# Point mutations in a minibinder against a Spiroplasma methyltransferase

Target, a Spiroplasma methyltransferase or possibly one domain of it: MRVISGKYKGRALQTLEGMNTRPMPARVKEDLFNILDNYFIYENKVGLDIFSGSGQLGIEGLSRGLRQCYLNDYHEGALKIIQNNIRNLKIDNAIILNVDYQVLLTNFINNNIKIDILFLDPPFKQIDYYYDIITCILENNLLNNYGIIVCEANQALSFDNYNLVILKTKNYKNKYLYILRIEKEDDTNNE

Starting minibinder, 64 residues: MKVEDVSDELKEEIFDLVAERAFALIAEFPERATFPLPIQKGIGVEVTIRDGEFTYEIVETDDD

Predicted structure:
């Protein structure tokens, strides 16, 4: 896997081996970030890659201009891969976390840490993670105005119960990619 | 620059920088965190936070 664009373009990334899940294919990652460029400006923005794996999504965001990105994974093997990738690329604006996602979210809430883009790619068998995390993020106002959520899933998701706009959906053979934007109720002209 | 060439004076400056940044992050992420901190050309640190404490390692960077 390689960084596609930005400051670290062409740099190789170490990947997790022997896991049940495979990393996002390079073509899918390219499509994702090509779509995202239509809706998101990276300058001065903060990202969270909450199930980061090798860090491929968060690192691409950093390469494209994120001010800072949190890269989290509970798995110790993933932690080592993320650390190696950050070290090898000499990335100086990443914070690598190795905690359960519930601990992470609690810390964000308690410290009023807000983000502009969420990369949400949990293990495909754990669909509840999508809804639990999105609910928590929105209910606790952890996503700034016009904030983006990027979801990759192995089954269709519904966002009808959230104040979110679906900016784009891409379907692949056995994957669904969603680009979502927060919709703030105070942006409606109250009549 | 190699790690073995870092003077005692520079080591003290490194500690002050690391401590300032690490204590700020411990307030937010006391459980487990790792972050790089650039120091100067060829030299950086890798800071680790665990259970409310920090450690760090002075490291050589490849692209001075």

The site centers on a target strand, A94 to L97, and the following N98. On one side lies a helix bearing L79, Q83, I86 and R87, which leads into a loop with K90 and D92. On the other, target Y70, L97, N107, F108 and I113 form a largely hydrophobic patch.

The binder's first strand, carrying R32, T34, P36 and P38, runs alongside the target strand. Its first helix and the following loop present L25, E28, F29 and E31 on the side of the patch, while E46 on its second strand reaches target R87.

All structures are computed rather than measured, as is every judgment that a mutation strengthens, weakens or preserves binding.

## T34S

In terms of predicted binding, T34S is an improvement over the starting design. Binder T34 packs against target Q83, hydrogen-bonds to it and pairs through its backbone with target I96. Serine keeps the hydroxyl and these hydrogen bonds but gives up the methyl group and the packing.

Elsewhere, binder R32 gains a backbone hydrogen bond with target N98 and binder E46 settles against target R87, while binder E28 leaves target I113. The smaller side chain may let the strands pair more fully. T34S is carried forward.

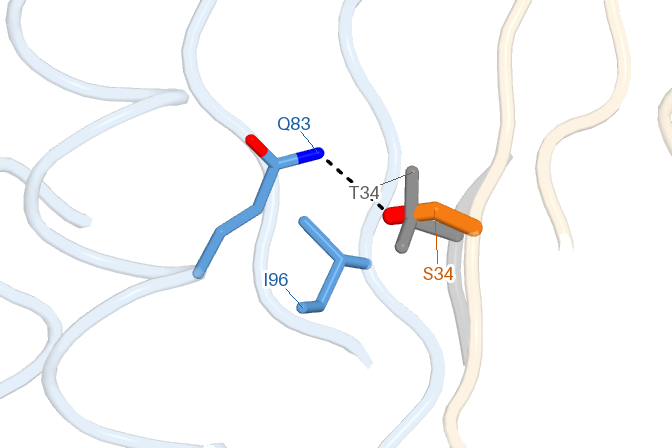
T34S with target Q83 and I96, showing the old side chain in gray, the new one in orange and target residues in blue. In every panel, a dashed line is a polar contact in that particular model; the text goes by what most predictions agree on, which may be fewer bonds.

## D62P

D62P is flagged as probably making no difference to predicted affinity. In the binder's C-terminal loop, D62 only grazes target K90. Proline rests against target N88 and forms a backbone hydrogen bond to K90. These contacts bring no evident benefit, perhaps because a chain end is only loosely held, and D62 stays.

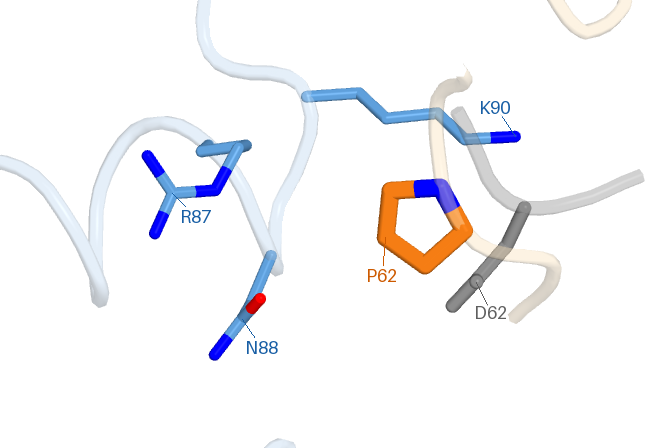
D62P with target R87, N88 and K90, with the old binder superposed on the new pose.

## P38V

In mutant P38V, target binding is predicted to be preserved. Binder P38 lies against target D92, whereas valine makes only glancing contact. Binder E28 meanwhile regains target I113. The small changes may offset each other, or neither may matter much. The mutation is not retained.

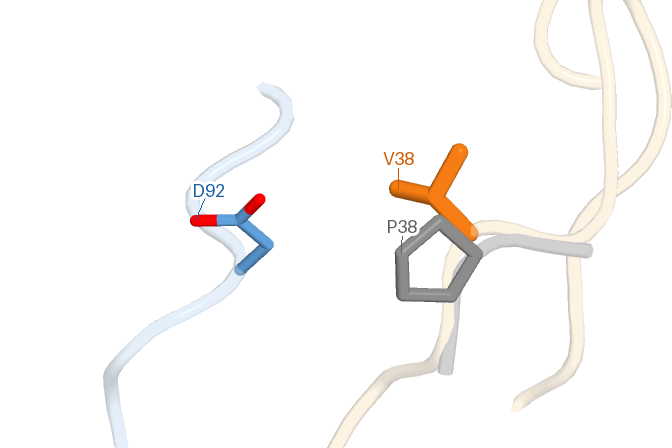
P38V with target D92.

## E46V

Compared with the best design so far, E46V is predicted to bind more weakly. Binder E46 lies along target R87 and forms a salt bridge with it. Valine is short and uncharged, and keeps no consistent contact with the target. Losing the second strand's hold on the target helix probably explains the result, and E46 stays.

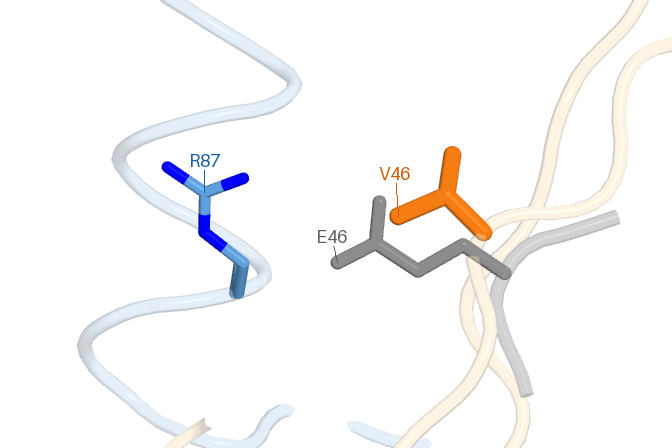
E46V with target R87.

## R32P

For predicted binding, R32P is a large step backward from the best design so far. Binder R32 forms a salt bridge with target E76 and engages target N98 through packing, backbone pairing and a further hydrogen bond. Proline retains only the packing and backbone pairing. Binder E31 also loses its hydrogen bond to target N107.

New contacts from binder S34 to target Q83 and I96, and from binder T48 to Q83, do not compensate. Besides removing polar contacts, proline's constrained backbone may strain the strand. The mutant is discarded.

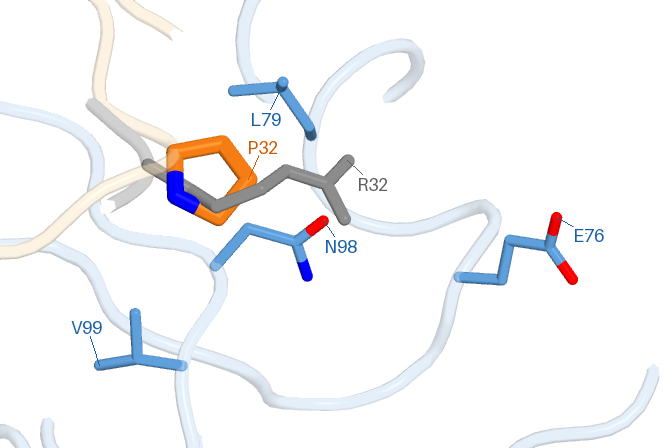
R32P with target E76, L79, N98 and V99.

## R32T

The prediction for R32T points to a loss of affinity. Threonine still touches target N98, but the hydrogen bonds to that residue and the salt bridge with target E76 disappear. Because threonine generally suits strands, the likely problem is that it removes arginine's contacts and is too short to find others. It is not adopted.

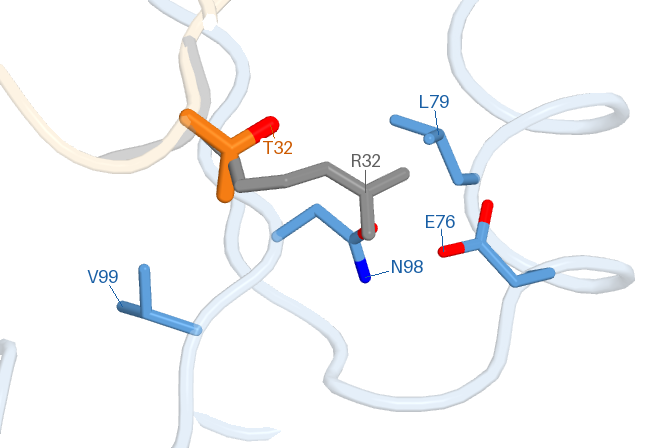
R32T with target E76, L79, N98 and V99.

## F29Y

In mutant F29Y, predicted target binding is greatly diminished. Binder F29 nestles among target Y70, L97, N107, F108 and I113. With tyrosine, the binder cannot be placed reliably on the target, so no new contacts can be described. One plausible cause is the cost of fitting a polar hydroxyl into a snug, largely nonpolar patch. F29 stays.

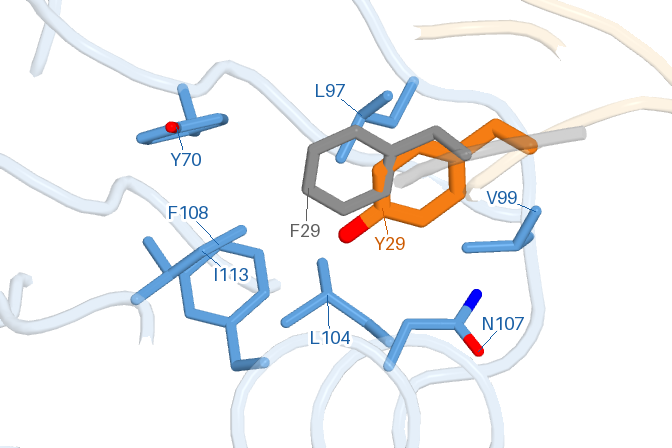
F29Y with target residues including Y70, L97, N107, F108 and I113.

## R32Y

Against the best design so far, R32Y is computed to bind more strongly. Tyrosine gives up arginine's salt bridge with target E76 and its hydrogen bonds with N98. Instead it packs against target L79, L97 and N98 and hydrogen-bonds to Q83. Binder E28 also returns to target I113.

Proline and threonine lose the same salt bridge without reaching the leucines, which suggests that covering this nonpolar surface with a ring, aided by the new hydrogen bond, more than repays the loss. The best design so far becomes T34S+R32Y.

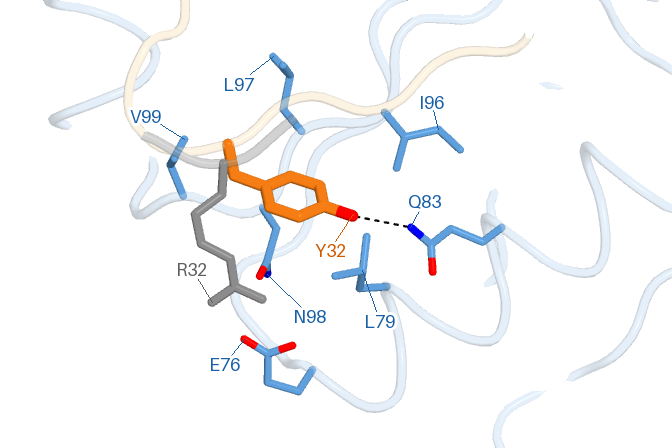
R32Y with target residues including E76, L79, Q83, L97 and N98.

## P36H

In terms of modelled binding, P36H improves on the best design so far. Binder P36 contacts target I86 and D92, whereas histidine lies against target R87 and K90. Binder R21 gains a hydrogen bond to the backbone of target D92, and binder P38 takes over from D62 in packing against K90. A backbone hydrogen bond from binder E28 shifts from target N107 to N111.

The flat imidazole may suit the long arginine and lysine side chains, and removing proline may relax the strand, but these effects cannot be separated. T34S+R32Y+P36H is carried forward.

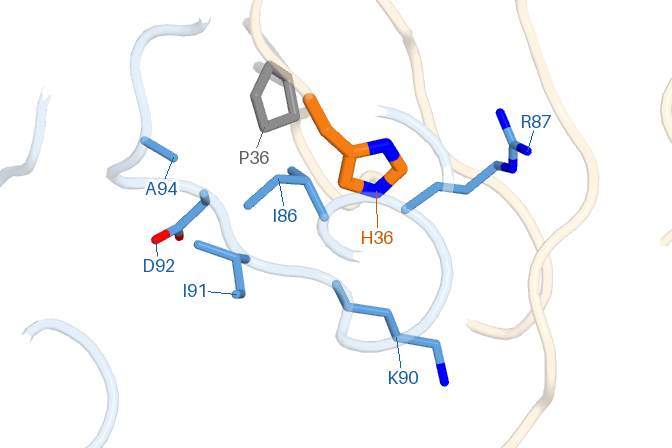
P36H with target residues including I86, R87, K90 and D92.

## F29Y on T34S+R32Y+P36H

On this background, F29Y is flagged for a predicted loss of affinity. Tyrosine keeps phenylalanine's packing with target Y70, L97, N107 and F108 and hydrogen-bonds to Y70, but loses I113. The hydrogen bond from binder R21 to target D92 and the salt bridge from binder E46 to target R87 also disappear. Even with a polar partner available, the hydroxyl seems to fit poorly, possibly displacing the binder a little. F29 is kept.

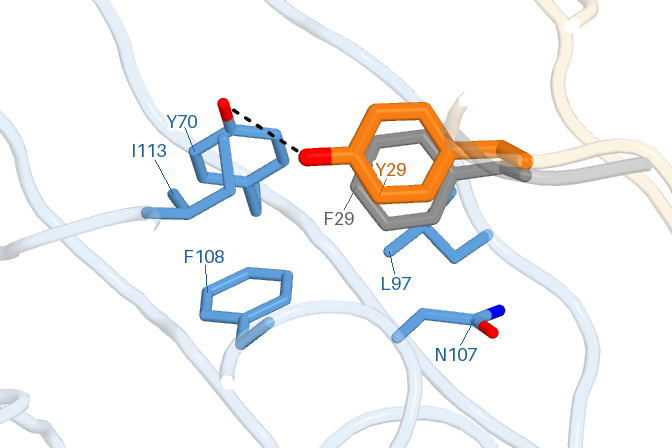
F29Y with target Y70, L97, N107, F108 and I113.

## L25Y

Mutant L25Y is expected to preserve target binding. From the binder's first helix, both leucine and tyrosine cover target I95, and tyrosine adds a hydrogen bond to target Q68. Binder F35 also reaches I95. However, the polar links from binder R21, E28 and E46 to target D92, N111 and R87, respectively, are lost. Gains and losses appear to balance, and L25 stays.

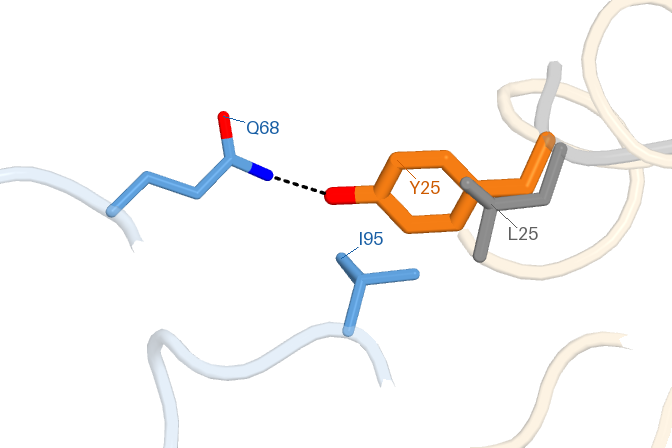
L25Y with target Q68 and I95.

## E28N

E28N and the best design so far are equivalent in predicted binding. Binder E28 touches target N111 and makes a backbone hydrogen bond to it, while asparagine touches N111 and I113 without that bond. Target R87 loses its salt bridge with binder E46 and its packing with binder V59. A negative charge at position 28 seems dispensable, but the mutation is not retained.

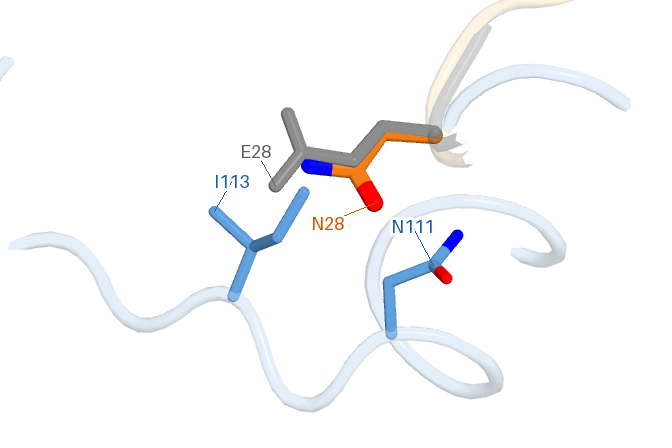
E28N with target N111 and I113.

## E46D

In computed binding, E46D is neither a gain nor a loss relative to the best design so far. The shorter aspartate keeps the salt bridge with target R87 but no longer packs against it. Read alongside E46V, this suggests that a carboxylate within reach of R87 is sufficient. E46 remains in place.

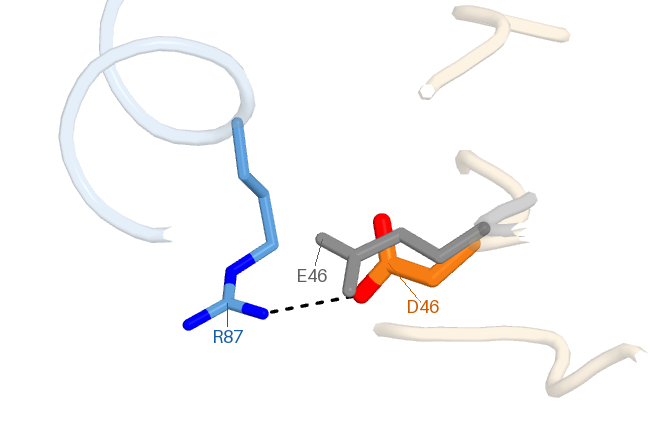
E46D with target R87.

## S34D

The prediction for S34D points to a large loss of affinity. Like serine, aspartate hydrogen-bonds to target Q83 and pairs with the backbone of target I96, and it adds packing on I96. These local contacts do not explain the result.

Farther away, binder E31 loses target V103 and N107, and binder E46 loses its salt bridge with target R87. A charge partly shielded from water beside the paired strands may be costly and may disturb the wider interface. S34 stays.

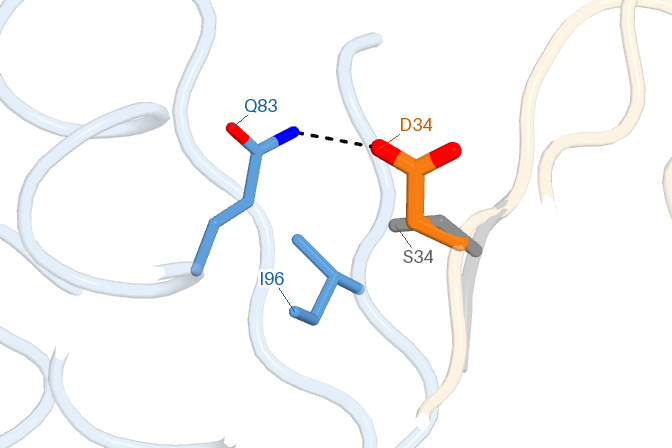
S34D with target Q83 and I96.

## D63E

In mutant D63E, modelled target binding is preserved. Near the binder's C-terminus, aspartate and glutamate both merely brush target K90, so the added length appears to offer nothing. The mutation is not carried forward.

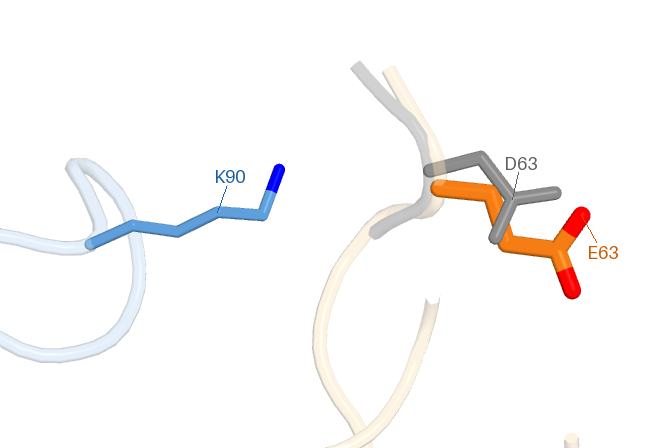
D63E with target K90.

## T34S+R32Y+P36H and the target's preferences

The best design overall is T34S+R32Y+P36H, which has a confidently modelled interface and is predicted to bind far better than the starting design.

Final sequence: MKVEDVSDELKEEIFDLVAERAFALIAEFPEYASFHLPIQKGIGVEVTIRDGEFTYEIVETDDD

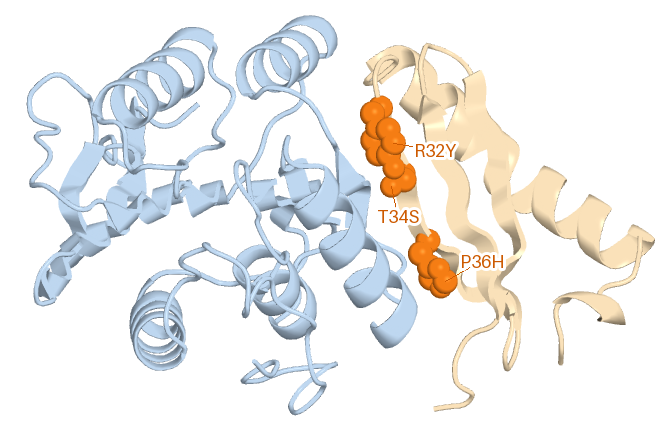
The final complex, with the target in pale blue, the binder in pale orange and the side chains changed by T34S+R32Y+P36H as orange spheres.

The predictions favor a binder strand that pairs with the target backbone at I96 and presents side chains from positions 32, 34 and 36 toward the neighboring helix and loop. They favor tyrosine at 32 to cover target L79 and L97 and bond to Q83, a small neutral serine at 34, and histidine at 36 against target R87 and K90. Flanking this strand, they favor phenylalanine at binder position 29 in the hydrophobic patch and an acidic residue of either length at 46. The salt bridge from 46 to target R87 appears helpful rather than essential, since L25Y and E28N lose it without a net penalty.

The predictions are indifferent to the mutations tried at binder positions 25, 28, 38, 62 and 63. They argue against a hydroxyl on the ring at 29, proline or threonine at 32, a negatively charged aspartate at 34, and a short nonpolar side chain at 46.